Minibinder mutants against a Deinococcus manganese transport regulator

The target was a manganese transport regulator from Deinococcus, possibly a single domain of it. The site was a largely helical, hydrophobic surface with polar edges.

Target sequence: MRHQDLTPSTQDYLKHLLDLGEQVTPGRLAQHLQVKPPSVTGKLRHLQQQGLIQHTPYHTITLTETGRTLAQNIQRHHQLLTLYLHQVLGYSIEDAKREAETLEHHISEKLEDRLYALLGQPTEDLTGHPIQQRSSTP

Starting binder, 64 residues: MFSLSERERERERQLRRLERVKERLKRIAAEAGLSPSDRKVFRKLIRMAEEAEEKNKKKLEESS

Predicted complex (target, then binder):
């Protein structure tokens, strides 16, 4: 399963679950995403049916191995697009993040490889964090 | 200190850099093996570079 096979909304949920880490409740997720709790509940059921999370009512949410792999790939796309927009095109950091969020859901590994090479094979994002490793084999 | 000519030189360097990046993106977008979806994303990246070019050109015109 590739992240492009998922809706942009589903991809956003996975990325934010990865970012929040552990101790993620539906309420915390709803606050982080700035959405209504019923929207989160329905999405979590869908994500679990797809094998991307594990969650029971009144418990924390965890990413499955598949869900984590997809979330990591999406995060890598976001990091590389943000670098391009800020460092090459001169966008502000905030504008670069906003634009990257609209593009990251639609790029493939092939496109990412070309962008990675164009940027000179960066090791860190704009905040000094390591560029997320891609989980697929060469 | 007045560095208008220095600022103008910096914008000219940025415009040259943007032109080179734009040409690289166009070559990548034309490569075989990219899906139509990938090409759409690359065309969007090229448009964003063109917009950055236009912004810098207008700032040069305003300072002349």
């Amino acid at each position: 399963m590739r992240h492009q096979d998922l809706t942009p909304s589903t991809q956003d949920y996975l990325k934010h679950l990865l970012d929040l880490g552990e101790q993620v409740t539906p309420g915390r997720l709803a606050q982080h995403l700035q959405v209504k709790p019923p929207s989160v509940t329905g999405k979590l059921r869908h994500l679990q049916q797809q094998g991307l999370i594990q969650h029971t009512p009144y418990h924390t949410i965890t990413l499955t191995e598949t869900g984590r792999t997809l979330a990591q790939n999406i995060q890598r796309h976001h990091q590389l697009l943000t670098l391009y927009l800020h460092q090459v095109l001169g966008y502000s950091i905030e504008d670069a993040k906003r634009e990257a969020e609209t593009l990251e859901h639609h790029i493939s590994e092939k496109l990412e490889d070309r962008l990675y090479a164009l940027l000179g094979q960066p090791t860190e994002d704009l905040t000094g964090h390591p560029i997320q490793q891609r989980s697929s084999t060469p | 200190m007045f560095s208008l000519s220095e600022r103008e030189r910096e914008r000219e360097r940025q415009l040259r850099r943007l032109e080179r990046v734009k040409e690289r993106l166009k070559r990548i977008a034309a490569e075989a093996g990219l899906s139509p979806s990938d090409r759409k994303v690359f065309r969007k990246l090229i448009r964003m570079a063109e917009e950055a070019e236009e912004k810098n050109k207008k700032k040069l015109e305003e300072s002349s």

Binder helix 1 laid Leu18 and Val21 against target Tyr84, Val88 and Leu89, while Glu31 in the following loop paired with target Arg114. Helix 2 ran from Asp38, hydrogen-bonded to target Ser108, to Met48 against target Leu85, Tyr91 and Glu99.

All structures and binding effects described here were computed, not measured experimentally. Each mutant was a binder variant made from, and compared with, the best design so far, called the reference.

1. With p.Arg24Met, p.Glu31Tyr and p.Gly33Gln, predicted affinity was much lower. Arg24 had rested on target Leu118, and Gly33 had grazed target Lys110. The mutant could not be placed reliably; losing the Glu31 salt bridge or glycine's flexibility in the loop may have contributed.

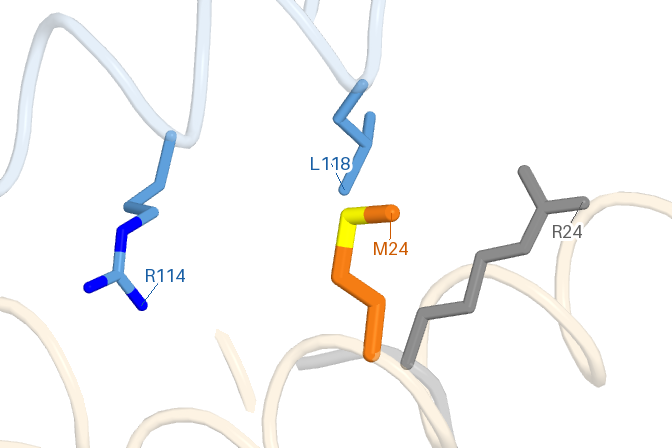
p.Arg24Met beside target Arg114 and Leu118, with the old side chain gray, the new one orange and target residues blue. Throughout, dashed lines are the polar contacts of just the one model drawn; the text counts only contacts that most of the models share.

2. Combining p.Leu18Arg and p.Leu45Ile lowered predicted affinity sharply. The leucines, one on each helix, had contacted target Leu89 and Tyr84 respectively. No dependable pose emerged, but a charge facing hydrophobic surface and altered branching near the aromatic ring were both plausible costs.

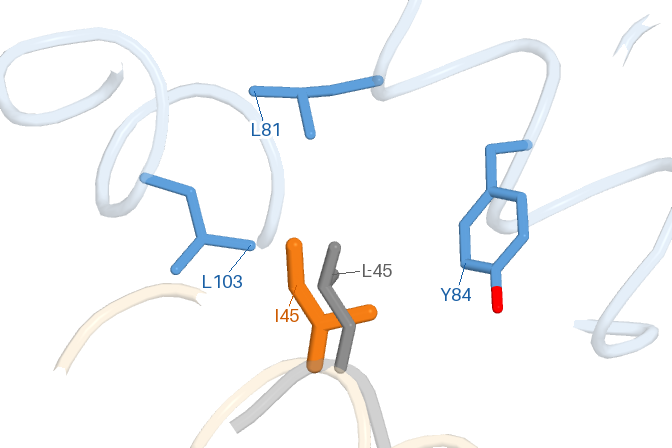
p.Leu45Ile with target Leu81, Tyr84 and Leu103.

3. The helix 1 mutations p.Val21Ile and p.Leu25Met gave higher predicted affinity and were carried forward. Ile21 kept target Val88 and exchanged Tyr84 for Leu118. Met25 packed against target Tyr84 and Leu118, which Leu25 had only brushed, and binder Leu45 gained target Leu81. Longer hydrophobic side chains probably filled this patch better.

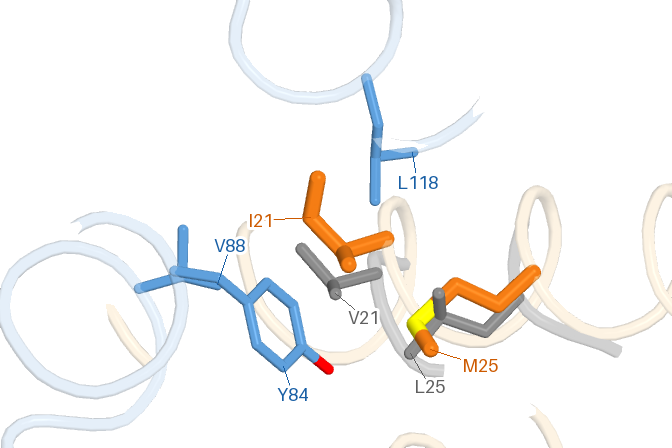
p.Val21Ile and p.Leu25Met with target Tyr84, Val88 and Leu118.

4. For p.Asp38Val with p.Lys44Met, predicted affinity was far lower. Asp38 had hydrogen-bonded to both the backbone and side chain of target Ser108, and Lys44 had lain on target Leu103. The mutant's placement was uncertain, but a valine side chain could supply neither bond.

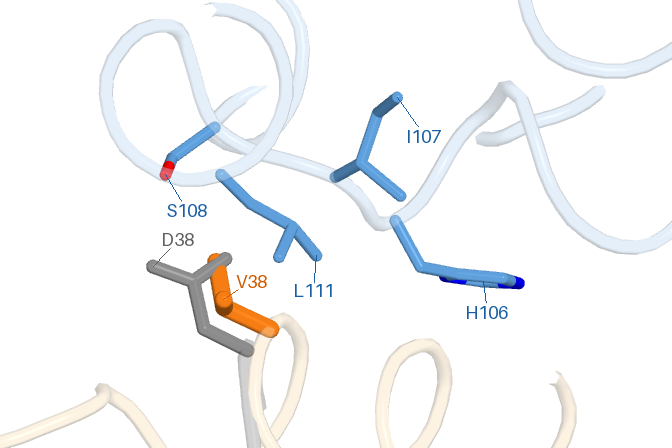
p.Asp38Val, overlaid on the reference pose, with target Ser108 and Leu111.

5. Pairing p.Leu18Val with p.Asp38Gly left predicted affinity much lower and yielded no trustworthy complex. Valine shortened the side chain that had covered target Val88 and Leu89, while glycine removed the carboxylate that had held target Ser108. Either loss could have been responsible.

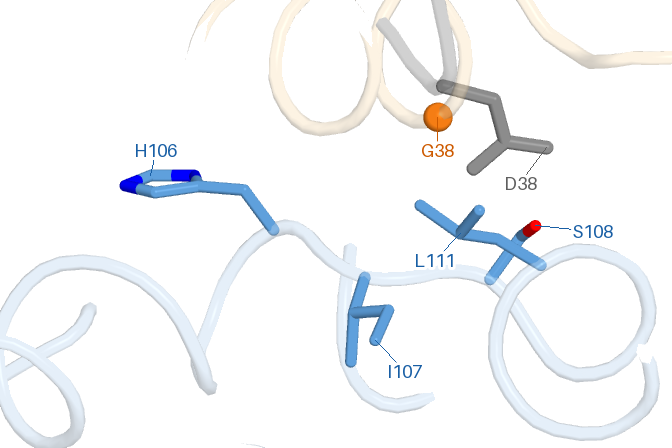
p.Asp38Gly with target His106, Ile107, Ser108 and Leu111.

6. The mutant carrying p.Met25Leu, p.Lys44Arg and p.Met48Ala had lower predicted affinity. Leu25 scarcely reached target Tyr84 and Leu118, and Ala48 kept target Tyr91 but lost Leu85 and Glu99. Arg44 added a hydrogen bond to target Tyr91 and a salt bridge to Glu99, apparently too little to offset the lost methionine packing.

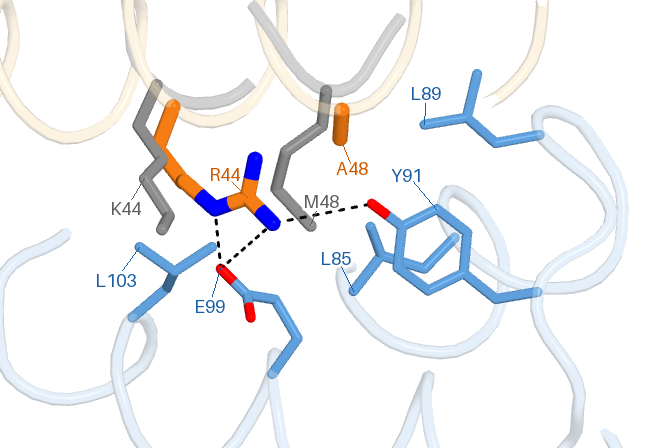
p.Met48Ala and p.Lys44Arg with target Leu85, Tyr91, Glu99 and Leu103.

7. After p.Leu45Ile and p.Met48Arg in helix 2, predicted affinity was far lower. Leu45 had contacted target Leu81 and Tyr84, and Met48 had reached target Leu85. Without a reliable pose, the cause remained open: isoleucine's branching may have fitted poorly, or arginine's charge may have been costly to bury.

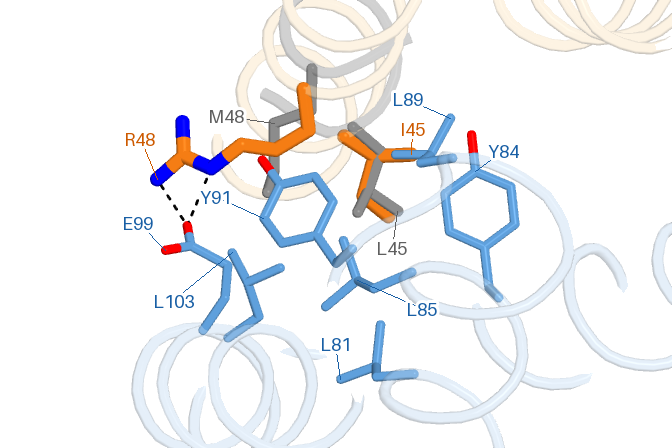
p.Met48Arg and p.Leu45Ile with target Leu81, Tyr84, Leu85 and Tyr91.

8. Together, p.Ile21Ala, p.Ile28Leu and p.Met48Gly lowered predicted affinity. Ala21 only skimmed target Tyr84 and Val88, whereas Leu28 preserved the contact with target Arg114. Gly48 gave up the packing on target Leu85, Tyr91 and Glu99 and may have loosened helix 2, making it a likely but unproven cause.

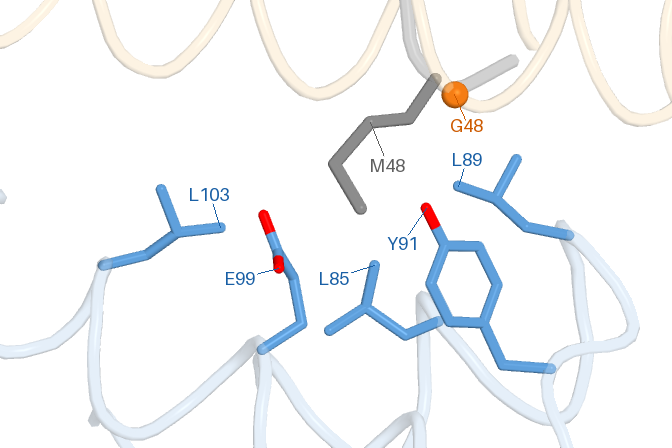
p.Met48Gly with target Leu85, Leu89, Tyr91 and Glu99.

9. On its own, p.Arg24Trp gave lower predicted affinity. Trp24 kept target Leu118 and added Arg114, but binder Met25 lost target Leu118, Gly33 its backbone hydrogen bond to target Lys110, and Leu45 its contact with target Leu81. The bulky ring may have shifted the surrounding interface.

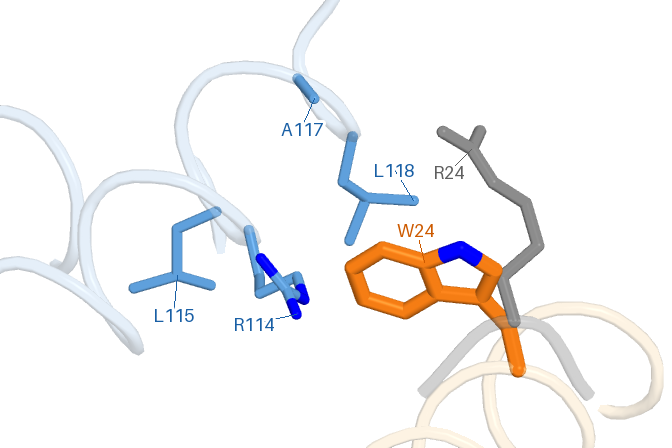
p.Arg24Trp with target Arg114 and Leu118.

10. With p.Leu18Asn, p.Ile21Val and p.Ser37Lys, predicted affinity was much lower. Polar Asn18 hardly met target Val88 and Leu89, and Val21 traded target Leu118 for Tyr84. Lys37 leaned on target His106 without serine's hydrogen bond to its backbone. Both helices thus seemed less well anchored.

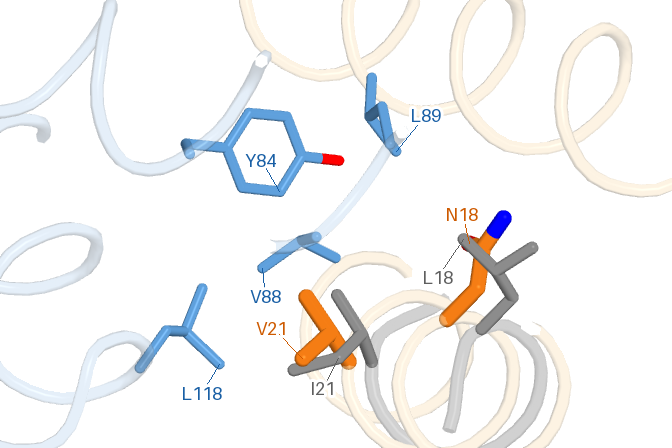
p.Ile21Val and p.Leu18Asn with target Tyr84, Val88, Leu89 and Leu118.

11. The mutations p.Leu18Phe and p.Asp38Glu greatly lowered predicted affinity, and the binding mode was unresolved. Both preserved chemical character while adding size. Phenylalanine may have crowded target Val88 and Leu89, or glutamate may have carried its carboxylate past target Ser108.

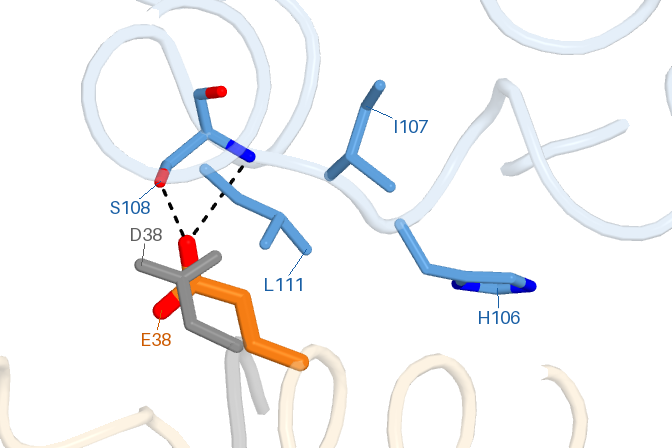
p.Asp38Glu with target Ser108 and Leu111.

12. The single mutation p.Leu18Ile produced higher predicted affinity and entered the reference. Ile18 contacted target Val88 and Leu89 as leucine had, while target Leu118 passed from binder Met25 to Ile28. These contacts did not clearly explain the gain.

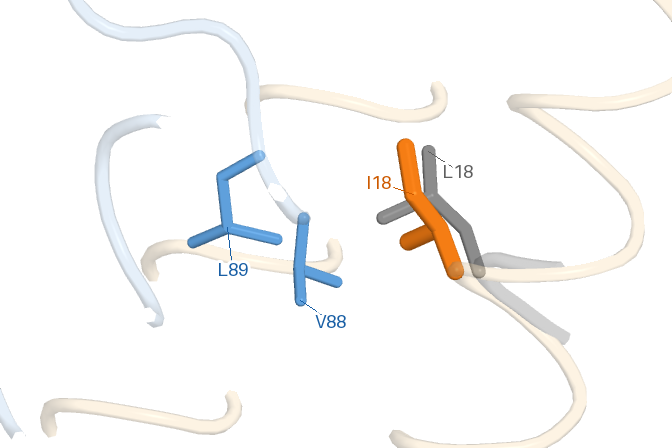
p.Leu18Ile with target Val88 and Leu89.

13. For p.Arg17Val plus p.Arg24Leu, predicted affinity was far lower. Val17 lost arginine's hydrogen bond to the target Gln87 backbone and most of its contact with Val88. Leu24 still met target Leu118, but binder Ile18, Ile28 and Ser37 also lost interactions, suggesting a disturbance beyond the mutated positions.

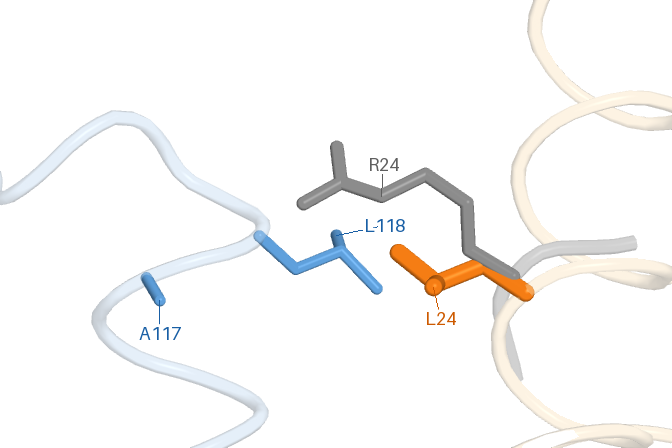
p.Arg24Leu with target Ala117 and Leu118.

14. Introducing p.Gln14Ala, p.Arg17Asn and p.Ala32Glu left predicted affinity about the same, and the reference stood. Positions 14 and 17 gave up their hydrogen bonds to the target backbone at Gln87 and Val88, while Glu32, like alanine, merely grazed target Lys110. Those bonds appeared dispensable, so losing one hardly explained mutant 13.

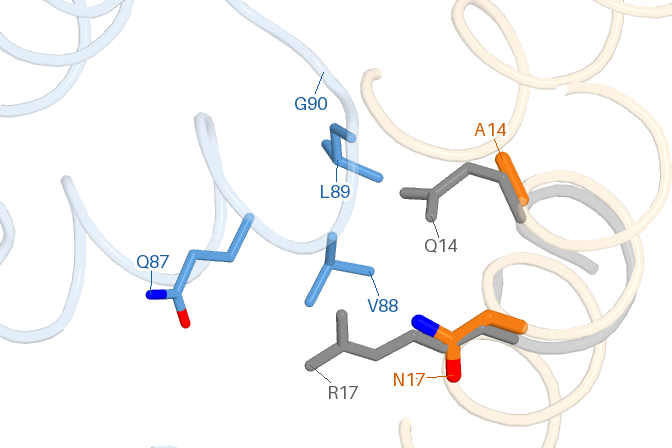
p.Gln14Ala and p.Arg17Asn with target Gln87 and Val88.

15. The pair p.Met25Tyr and p.Ala52Gln had much lower predicted affinity. Tyr25 added a hydrogen bond to target Tyr84 and contact with Leu118, and Gln52 in helix 2 reached target Tyr91. However, binder Ile18 lost target Val88, and Leu45 lost target Leu81 and its backbone hydrogen bond to Tyr84. The rigid ring possibly displaced its neighbours.

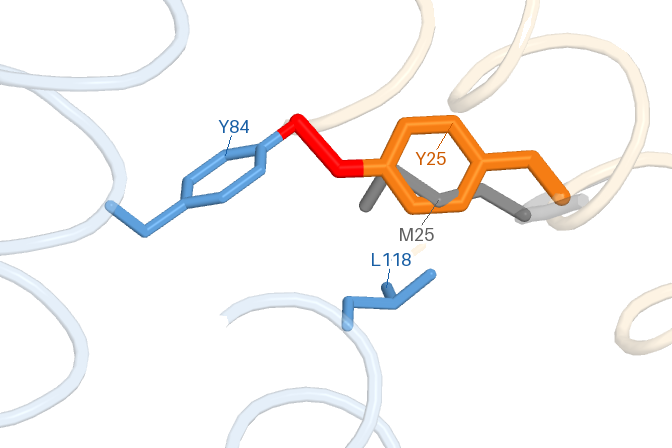
p.Met25Tyr with target Tyr84 and Leu118.

16. With p.Ile28Leu, p.Leu34Tyr and p.Ala52Gln, predicted affinity was higher, and all three were retained. Leu28 kept target Arg114 but released Leu118. In the loop, Tyr34 packed against target Lys110 and Leu111, where leucine had only brushed the lysine. Gln52 spanned target Leu89 and Tyr91. Broader coverage at both ends of helix 2 probably helped, pointing to Tyr25 as the likelier liability in mutant 15.

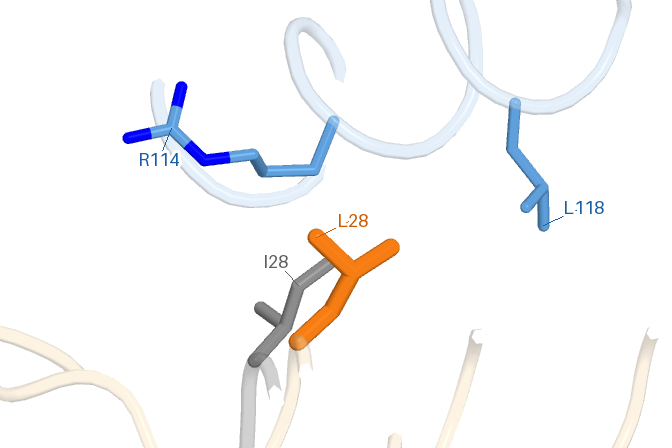
p.Ile28Leu with target Arg114 and Leu118.

17. Adding p.Ser37Tyr and p.Gln52Phe lowered predicted affinity steeply. Tyr37 replaced serine's hydrogen bond to target His106 with bonds to the Thr102 and Leu103 backbone. It also covered target Leu103 and His106, which binder Val41 lost, suggesting competition for that surface. Phe52 exchanged target Tyr91 for Gly90.

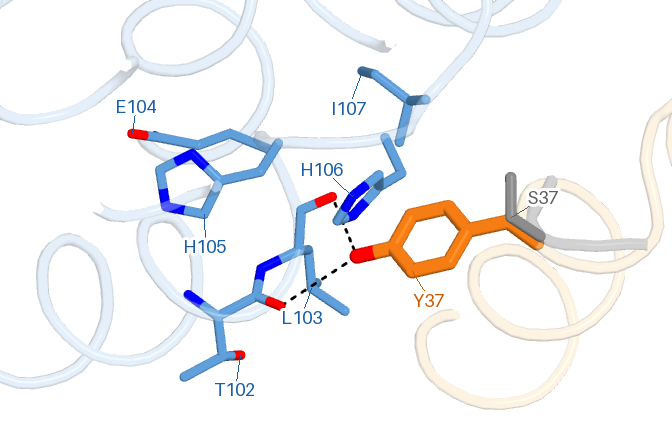
p.Ser37Tyr with target Thr102, Leu103, His106 and Ile107.

18. The mutant with p.Tyr34Asp and p.Gln52Gly showed far lower predicted affinity and no reliable placement. Aspartate removed the ring that had covered target Lys110 and Leu111, and glycine removed the side chain lying on target Leu89 and Tyr91. A negative charge near the lysine apparently could not compensate.

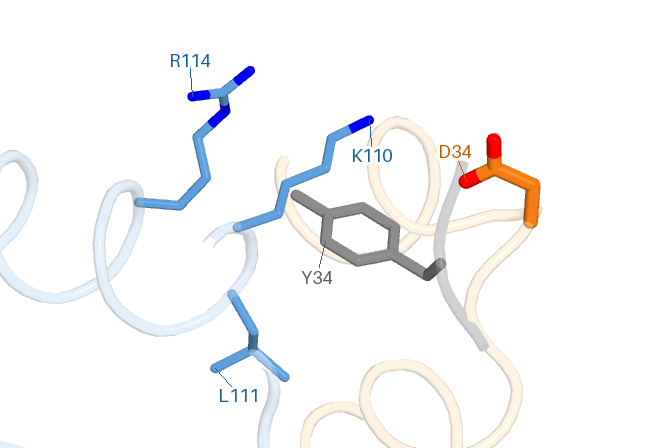
p.Tyr34Asp, overlaid on the reference pose, with target Lys110, Leu111 and Arg114.

19. Combining p.Ile21Ala, p.Arg24Thr and p.Lys44Arg gave higher predicted affinity and a new reference. Ala21 kept target Tyr84 but left Val88 and Leu118. Thr24 still met target Leu118, and Arg44 preserved lysine's salt bridge to target Glu99 and contact with Leu103. Binder Leu45 gained target Leu103, and Gln52 formed hydrogen bonds to the target backbone at Leu89 and Gly90. Smaller helix 1 residues may have let helix 2 settle closer.

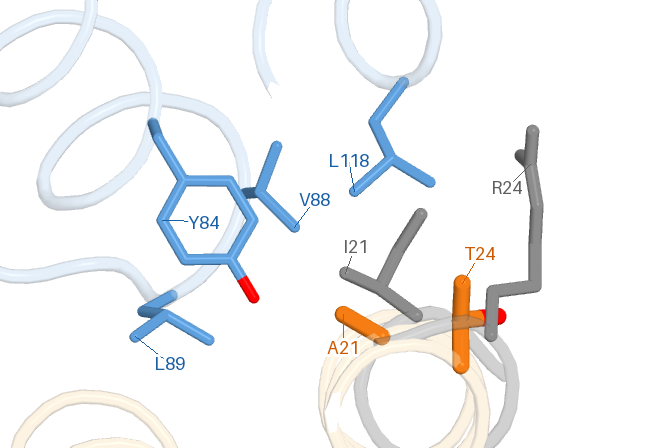
p.Ile21Ala and p.Arg24Thr with target Tyr84, Val88 and Leu118.

Mutant 19 was the best design overall, with a confidently modelled interface and much higher predicted affinity than the start. It carried p.Leu18Ile, p.Val21Ala, p.Arg24Thr, p.Leu25Met, p.Ile28Leu, p.Leu34Tyr, p.Lys44Arg and p.Ala52Gln.

Final binder: MFSLSERERERERQLRRIERAKETMKRLAAEAGYSPSDRKVFRRLIRMAEEQEEKNKKKLEESS

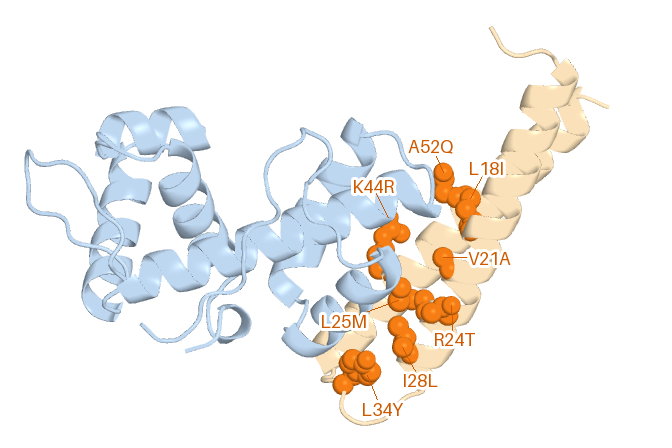
The final complex, with the target pale blue, the binder pale orange and side chains differing from the start as orange spheres.

On helix 1, the predictions favored modestly sized side chains: Ile18 on target Leu89, Ala21 and Met25 on target Tyr84, and Thr24 on target Leu118. Only Ile18 was shown to help in isolation, and the preferred size at position 21 seemed to depend on context. In the loop, they favored aromatic Tyr34 over target Lys110 and Leu111, with acidic Glu31 facing target Arg114.

On helix 2, they favored hydrophobic Val41, Leu45 and Met48, supported by polar partners: the short carboxylate of Asp38 for target Ser108, Ser37 for the target His106 backbone, a positive charge at 44 for target Glu99, and Gln52 for the target backbone around Gly90.

Predicted affinity was lower in mutants with polar residues at binder position 18, aromatic rings at 18, 24, 25 or 37, or any tested replacement of Asp38, Leu45 or Met48, although nearly all carried other mutations too. Added contacts often failed to help when established packing was lost elsewhere.